Antibody mutations against a putative sterol carrier protein

The target is a putative sterol carrier protein from Cytophagales: MSLESFTERVKKVVGTDSGLGKSVKFDLKGEGVVFVDATQVPNVISHEDKEADCTVKISEENANKMIDGDLNLMAAYMTGKVKVNGDMEMAMKVVQLIARRVKEGNI

The starting antibody Fv, numbered sequentially along each chain, is: VH: EVQLVQSGAEVKKPGASVKVSCKASGYTSRYVLYHWVRQAPGQGLEWIGYIDPLIGITTYRRKFQGRVTMTADTSTSTVYMELSSLRSEDTAVYYCARTELFTPLKNAFDYWGQGTLVTVSS VL: DVQVTQSPSSLSASVGDRVTITCRSSQSNLEEDEPISISWYLHKPGKAPQLLIYEVSIRASGVPDRFSGSGSGTDFTLTISSLQPEDFATYYCQQLYDEAWTFGQGTKVEIK

Here is the predicted structure of the unmutated complex.
């Protein structure tokens, strides 16, 4: 799986306005980053590795499982497959957003 | 101090459903999971699933998929577990338990309810 | 699914004995940054389970020093250094792995 492939899937999850309101960074453990700036509408997605309000550190494999609906984010967080740093409210909003998009089939 | 208080014992016939409640009181974080665990007579503890009442996400053990539904009423700080199509082997004490997220206790059950006996008999 | 096996299933012991209970996960291919985390519970008839140890080795608040946890990889141990009358109970280890919360089958500690 590639950074570009994951980025396109994140764009679908986020849409024009994710409703997150702050920034979230998906850190793919040396495979690059996907930075979502939801302080703007339309939301802006980039690969710039800068400080975000919430950082989600996850392997590329687990990131794709997450979007496929094949990874329970709460369990992954509790076992250490996913590490979260920063704003806890943002972390919960990200979980809710992904769960909703998976349910809707818009990924 | 957090307390989890469960509804009283139930007697049900095979094929019926049961709904057990678990009310949390005292200070509790917004970032918690409520788990359900059962113990059949002479058996060990068996995890059923959990609900995150803040965002409404549930996870059920595969064995219970299709028979269990967990819900929450945040206005009363109460979570529910409903088990349908009851069989005699569903006779057990049902416990609710809590995990506090974003703490070192994130993978443990730090507070438990007193248990609810559900008896399924003809 | 990952299995969690406790040993022994039961034991008889006297007050003052050192008791050791083991918990083994069937999980293979562990990654260094995703180690197995084990919790231990005490359960007496008619009462709710009580958390003793979390994160392999950390005692929960109010748990006496005679309880200790250790282990790594797939093998974990609960030790009671000097058994007290109130310690006669069933002990469960618990693992969270791959979205499944799994209890061991339990170890019943009985008075000799």
């Amino acid at each position: 799986m590639s950074l570009e492939s994951f980025t396109e899937r994140v764009k679908k999850v986020v849409g024009t306005d994710s409703g997150l309101g702050k920034s979230v960074k998906f850190d793919l453990k040396g495979e690059g980053v996907v930075f979502v700036d939801a302080t703007q509408v339309p939301n802006v997605i980039s690969h710039e590795d800068k400080e975000a309000d919430c950082t989600v550190k996850i392997s590329e494999e687990n990131a794709n499982k997450m979007i496929d609906g094949d990874l329970n984010l709460m369990a992954a967080y509790m076992t250490g497959k996913v590490k979260v740093n920063g704003d806890m409210e943002m972390a919960m909003k990200v979980v809710q957003l992904i769960a909703r998009r998976v349910k809707e089939g818009n990924i | 101090e957090v307390q989890l208080v469960q509804s009283g014992a139930e007697v049900k016939k095979p094929g019926a459903s049961v709904k057990v409640s678990c009310k949390a009181s005292g200070y509790t974080s917004r970032y918690v999971l409520y788990h359900w665990v059962r113990q059949a007579p002479g058996q060990g503890l068996e995890w059923i699933g959990y609900i995150d009442p803040l965002i409404g996400i549930t996870t059920y053990r595969r064995k219970f998929q299709g028979r269990v539904t967990m819900t929450a009423d945040t206005s009363t700080s109460t979570v529910y577990m409903e088990l349908s199509s009851l069989r005699s082997e569903d006779t057990a004490v049902y416990y609710c338990a809590r995990t506090e997220l974003f703490t070192p206790l994130k993978n443990a059950f730090d507070y438990w309810g007193q248990g609810t006996l559900v008896t399924v008999s003809s | 699914d990952v299995q969690v096996t406790q040993s022994p299933s039961s034991l008889s012991a006297s007050v003052g004995d050192r008791v050791t209970i083991t918990c083994r996960s069937s999980q293979s291919n562990l990654e260094e940054d995703e180690p197995i985390s084990i919790s231990w519970y005490l359960h007496k008839p008619g009462k709710a389970p009580q958390l003793l140890i979390y994160e392999v080795s950390i005692r929960a608040s109010g748990v006496p020093d005679r309880f200790s946890g250790s282990g790594s990889g797939t093998d974990f141990t609960l030790t009671i250094s000097s058994l007290q009358p109130e310690d006669f109970a069933t002990y469960y280890c618990q693992q969270l792995y791959d979205e499944a919360w799994t209890f061991g089958q339990g170890t019943k500690v009985e008075i000799k």

All structures and binding effects here are computed predictions rather than measurements.

The first mutant combines heavy I55→P and light D33→R. In the starting design, the initial reference, the isoleucine rests on target M92, V95 and Q96, and the aspartate forms a salt bridge with target K29. Is this a stronger or weaker binder? Much weaker, by prediction, with no reliable bound structure. Proline may distort the loop and arginine may repel the lysine, but their effects cannot be separated.

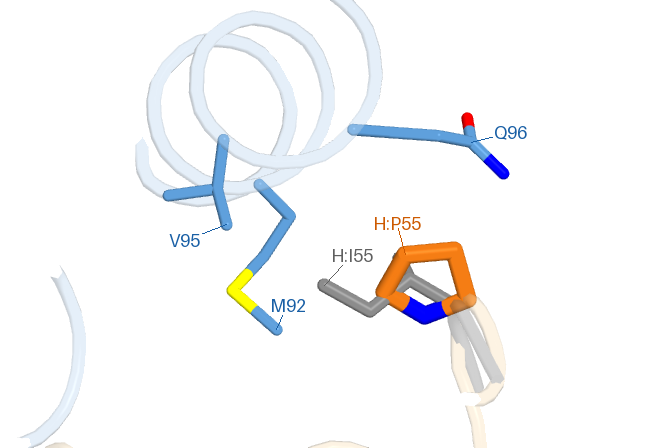
Heavy I55→P is overlaid on the reference pose by target M92, V95 and Q96, with the old side chain gray, the new orange and the target blue. These views use one predicted model apiece and draw its polar contacts as dashes; some don't hold up in repeat predictions, and the text doesn't count them.

Heavy Y31→N and heavy K106→F replace a tyrosine lying against target M88 and M92 and a lysine lying against target Y77 and M78. Would they hurt the antibody's grip? Yes, predicted binding falls sharply, and the pose becomes uncertain. Small, polar asparagine probably covers the methionines poorly, while a rigid ring may not fit where lysine bends.

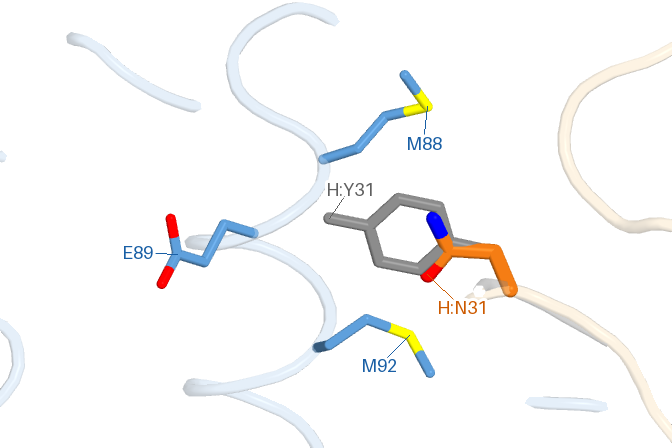
Heavy Y31→N is overlaid on the reference pose by target M88, E89 and M92.

Light P35→I changes a CDR-L1 residue with no lasting target contact. What does it do to binding? It enhances predicted binding, and this mutant becomes the reference. The isoleucine grazes target T79, and light E31 gains a hydrogen bond to target N62, although light D98 loses its salt bridge to target K81. Removing proline may let the loop settle closer to the target.

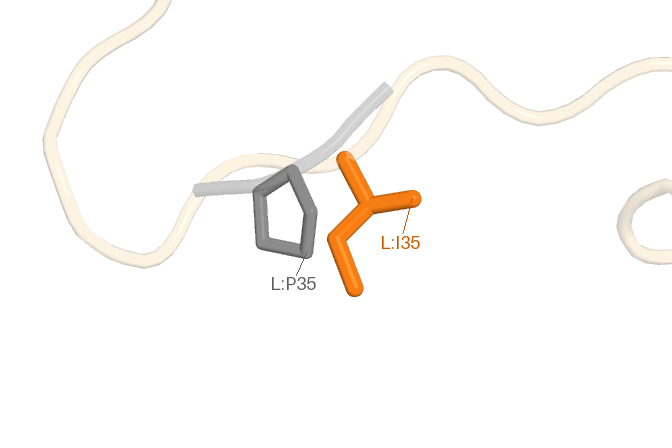
Light P35→I is shown with no target residue near enough to draw.

Heavy R30 only brushes target E89, while light E34 hydrogen-bonds to target T79 and leans on T79 and K81. How do heavy R30→H and light E34→D rate together? Very harmful, most likely, and no dependable pose emerges. Aspartate keeps the charge but is one carbon shorter, so it may miss glutamate's partners. The histidine could also contribute.

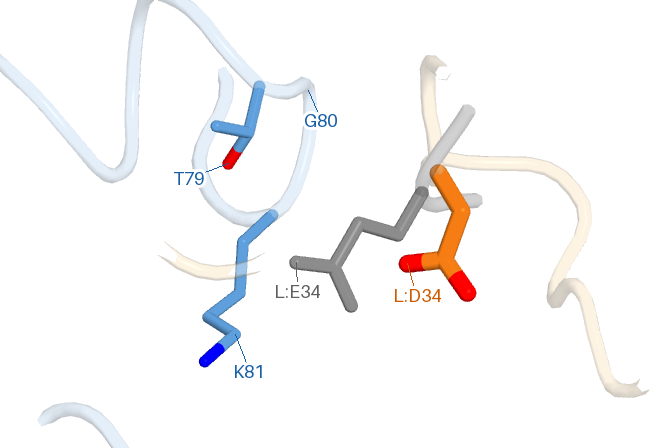
Light E34→D is shown with target T79, G80 and K81.

Heavy I57→K alters a residue at the edge of target A99, and heavy K106→R alters the lysine on target Y77 and M78. Does this mutant bind more tightly than the reference? No, far less tightly in the model. The new lysine finds no stable partner, and the arginine keeps only Y77. Heavy I55 also leaves target V95 and Q96, and heavy T59 loses its hydrogen bond to target N72, suggesting that CDR-H2 has shifted.

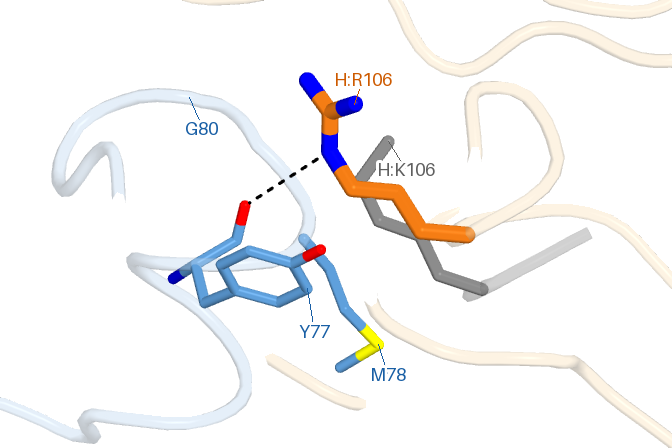
Heavy K106→R is shown with target Y77, M78 and G80.

Heavy Y31→N, I55→W and L101→F change residues that all meet target M92. On the target, the tyrosine also touches M88 and E89, the isoleucine V95 and Q96, and the leucine M74. Is this mutant stronger or weaker than the reference? It is predicted to be far weaker, and its contacts cannot be placed with confidence. The larger rings may crowd this patch while asparagine leaves part of it bare.

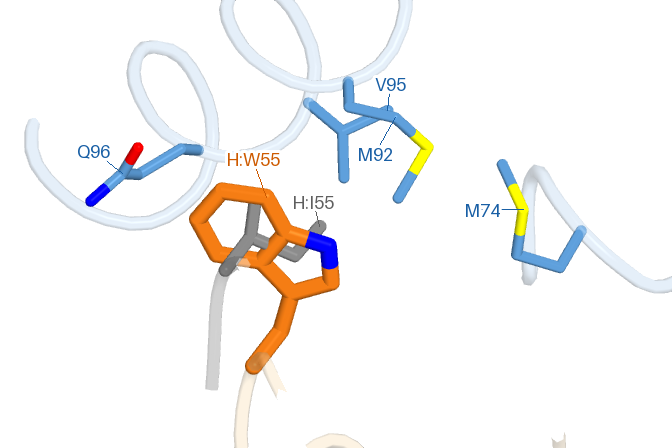
Heavy I55→W is shown with target M74, M92, V95 and Q96.

Heavy D52→L replaces an aspartate that skims target M74 and M92, and light A100→S replaces an alanine with no steady partner. Would they loosen the grip? No, they are expected to improve it, and both join the reference. Their own contacts stay the same, but heavy L101 now meets target Y77, and heavy N107 touches target M78 and hydrogen-bonds to its backbone. Removing a charge beside methionines plausibly helps, since burying it is costly, though the serine may share the credit.

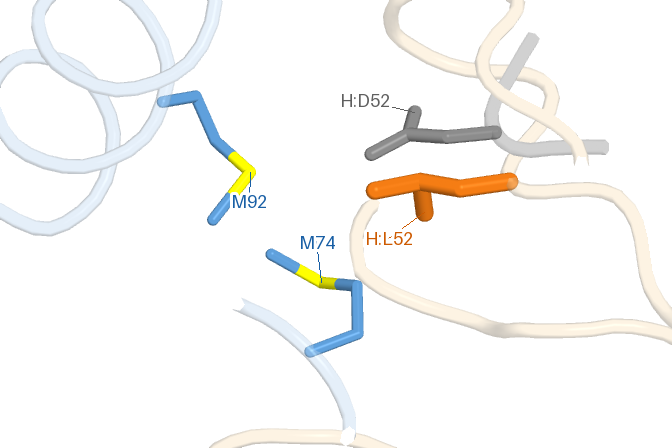
Heavy D52→L is shown with target M74 and M92.

Light E31 hydrogen-bonds to target N62 near the like charge of target E61, and light D98 just reaches target A75. What do light E31→W and D98→F do to binding? They impair it, according to the prediction. Tryptophan lies on target K81, phenylalanine still only grazes A75, and light D33 loses a backbone hydrogen bond with target K83. The added bulk may displace CDR-L1, outweighing any relief from repulsion.

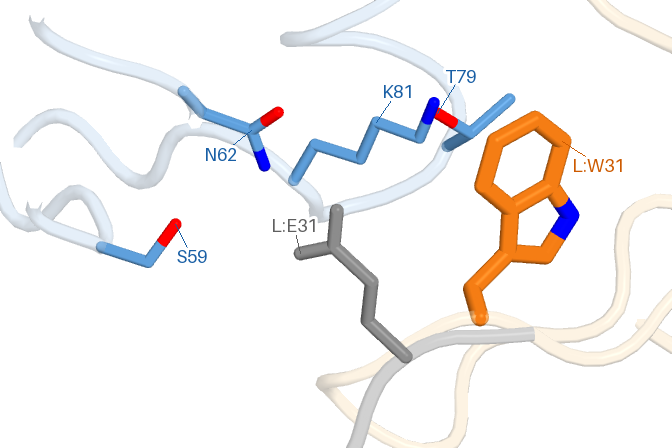
Light E31→W is shown with target S59, N62, T79 and K81.

Heavy Y31 covers target M88 and M92, heavy K106 covers target Y77 and M78, and light S37 brushes target M78 and T79. How do heavy Y31→F, heavy K106→I and light S37→Q rate? Strongly harmful to predicted binding. Phenylalanine keeps its predecessor's contacts and adds target E89, glutamine changes little, and isoleucine loses touch with the target. Despite gains such as a salt bridge from heavy R30 to target E89, backbone hydrogen bonds vanish between heavy F102 and target Y77 and between light D33 and target K83. A rearranged CDR-H3 is one possible cause.

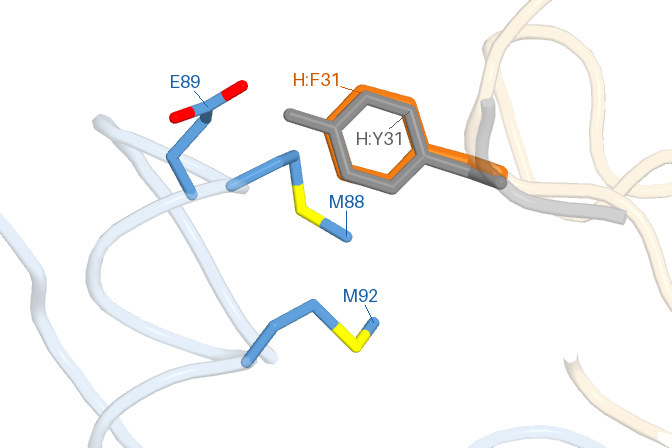
Heavy Y31→F is shown with target M88, E89 and M92.

Light I35→A shortens a residue that, in the current reference, sits on target T79 and G80 and shares a backbone-to-backbone hydrogen bond with T79. Does the mutant bind more tightly? No, its computed binding is weaker. Alanine holds no lasting contact, and light D33 loses its bond to target K83. Avoiding proline thus seems only part of the story: the larger side chain probably seats the loop so that its backbone can pair with the target.

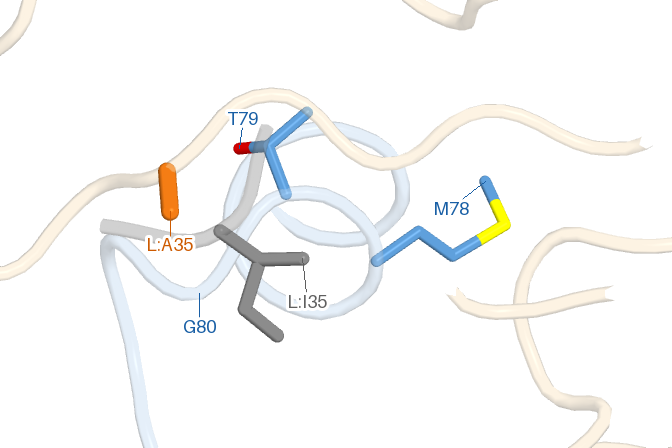
Light I35→A is shown with target M78, T79 and G80.

Heavy L33→V trims a residue on target M78, while light E31→S and light D33→T replace the residues hydrogen-bonded to target N62 and K83. Is this a stronger or weaker binder? Weaker, the model suggests. Valine still reaches M78, but serine and threonine find no stable partners. Light E34 also slips off target K81, and light I35 off target T79. This loosening of CDR-L1 seems to outweigh new contacts from heavy L52 and L101 to target M74.

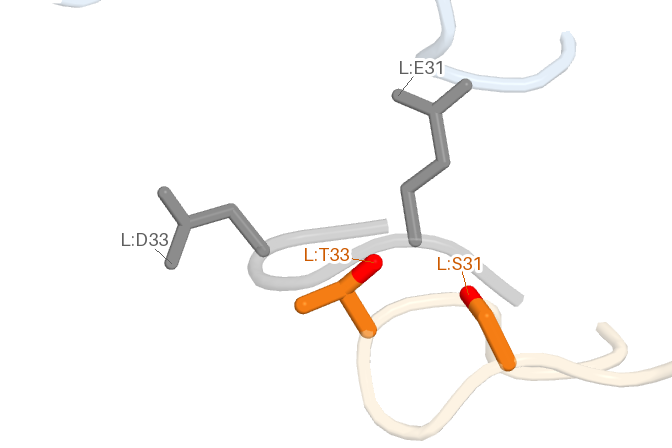
Light E31→S and D33→T are shown with the old binder overlaid on the new pose and no target residue near enough to draw.

Heavy I57 now touches target M74, heavy L101 touches target Y77, and light D33 has its backbone hydrogen bond with target K83. Would heavy I57→Q, heavy L101→F and light D33→Y hurt the grip? Yes, a large loss is predicted. No trustworthy pose explains it, though added polarity beside a methionine and crowding by the rings are both candidates.

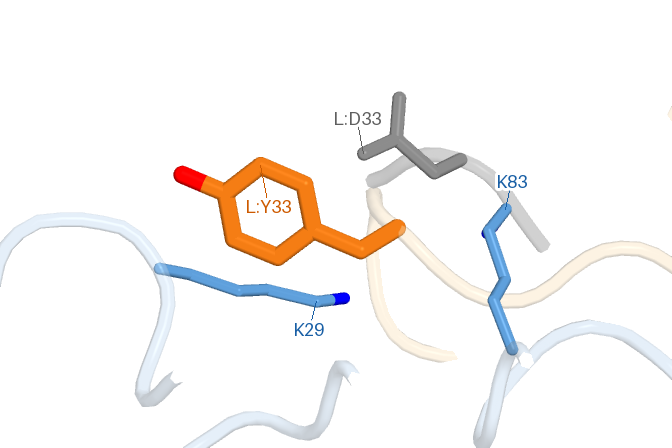
Light D33→Y is overlaid on the reference pose by target K29 and K83.

Heavy G56→D and light N29→L change residues without steady target contacts, and light W101→F changes a ring resting on target M78. What do they do to binding? They enhance it in the model, and this mutant becomes the reference. Aspartate and leucine stay off the target, while phenylalanine keeps M78. Heavy Y50 gains contact with that methionine as heavy K106 loses it, and light E31 gives up its bond to target N62. The smaller ring may allow a better fit around M78, but no mutation is tested alone.

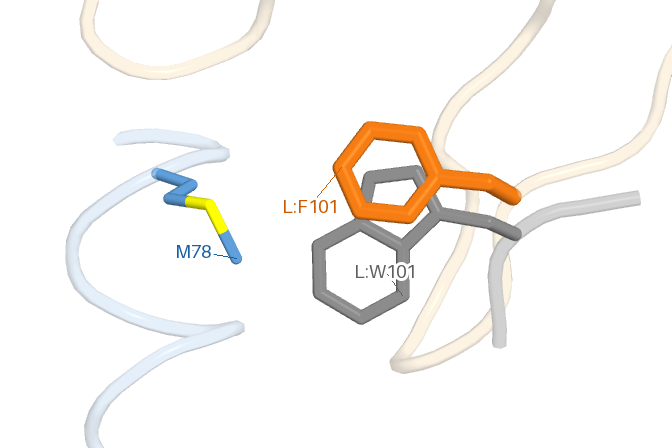
Light W101→F is shown with target M78.

Heavy I55→Q puts an amide in place of the isoleucine spanning target M92, V95 and Q96. Does this mutant bind more tightly than the reference? No, it is predicted to bind less tightly. Glutamine retains only M92, and heavy L54 loses its own contact with that residue. This helical surface appears to prefer a compact, branched hydrophobic side chain.

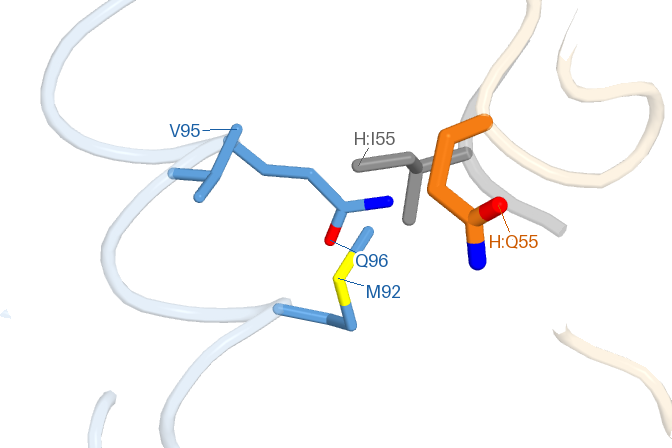
Heavy I55→Q is shown with target M92, V95 and Q96.

Which design ranks best overall? It carries heavy D52→L and G56→D with light N29→L, P35→I, A100→S and W101→F. It is predicted to bind far better than the start, with a confidently modelled interface.

Its sequence is: VH: EVQLVQSGAEVKKPGASVKVSCKASGYTSRYVLYHWVRQAPGQGLEWIGYILPLIDITTYRRKFQGRVTMTADTSTSTVYMELSSLRSEDTAVYYCARTELFTPLKNAFDYWGQGTLVTVSS VL: DVQVTQSPSSLSASVGDRVTITCRSSQSLLEEDEIISISWYLHKPGKAPQLLIYEVSIRASGVPDRFSGSGSGTDFTLTISSLQPEDFATYYCQQLYDESFTFGQGTKVEIK

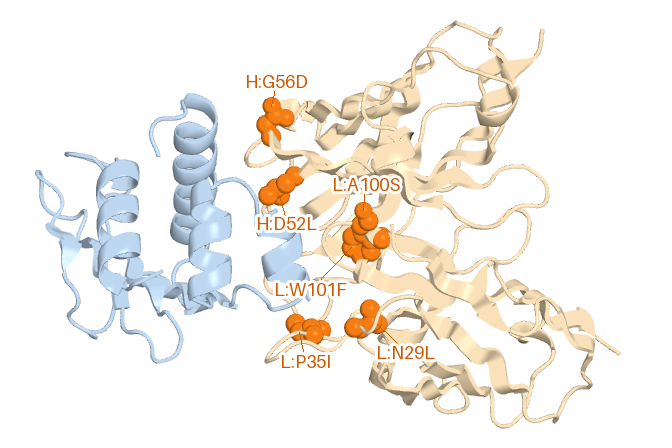
The whole final complex shows the target in pale blue, the antibody in pale orange and side chains that differ from the start as orange spheres.

What does this target want from a binder? The predictions favor hydrophobic cover for its methionine-rich helices. Heavy L33 and Y50 and light L96 and F101 surround target M78 with aliphatic and aromatic side chains. Heavy Y31 and F102 lay rings on target M88 and M92, and heavy L54 and I55 add branched side chains at M92. Heavy L101, F102 and K106 meet target Y77.

They also favor well-placed polar partners: heavy Y50 and T59 and light E99 for target N72, heavy N107 for the backbone of target M78, and acidic light D33 and E34 for target K29 and K81. At light 35, isoleucine against target T79 and G80 ranks above both proline and alanine.

The clearest things to avoid are alanine at light 35 and glutamine at heavy 55, each predicted to weaken binding alone. Every mutant that replaces heavy Y31, I57, L101 or K106, or light E31, D33 or E34, also ranks lower, but each carries several mutations, so those cautions are less certain.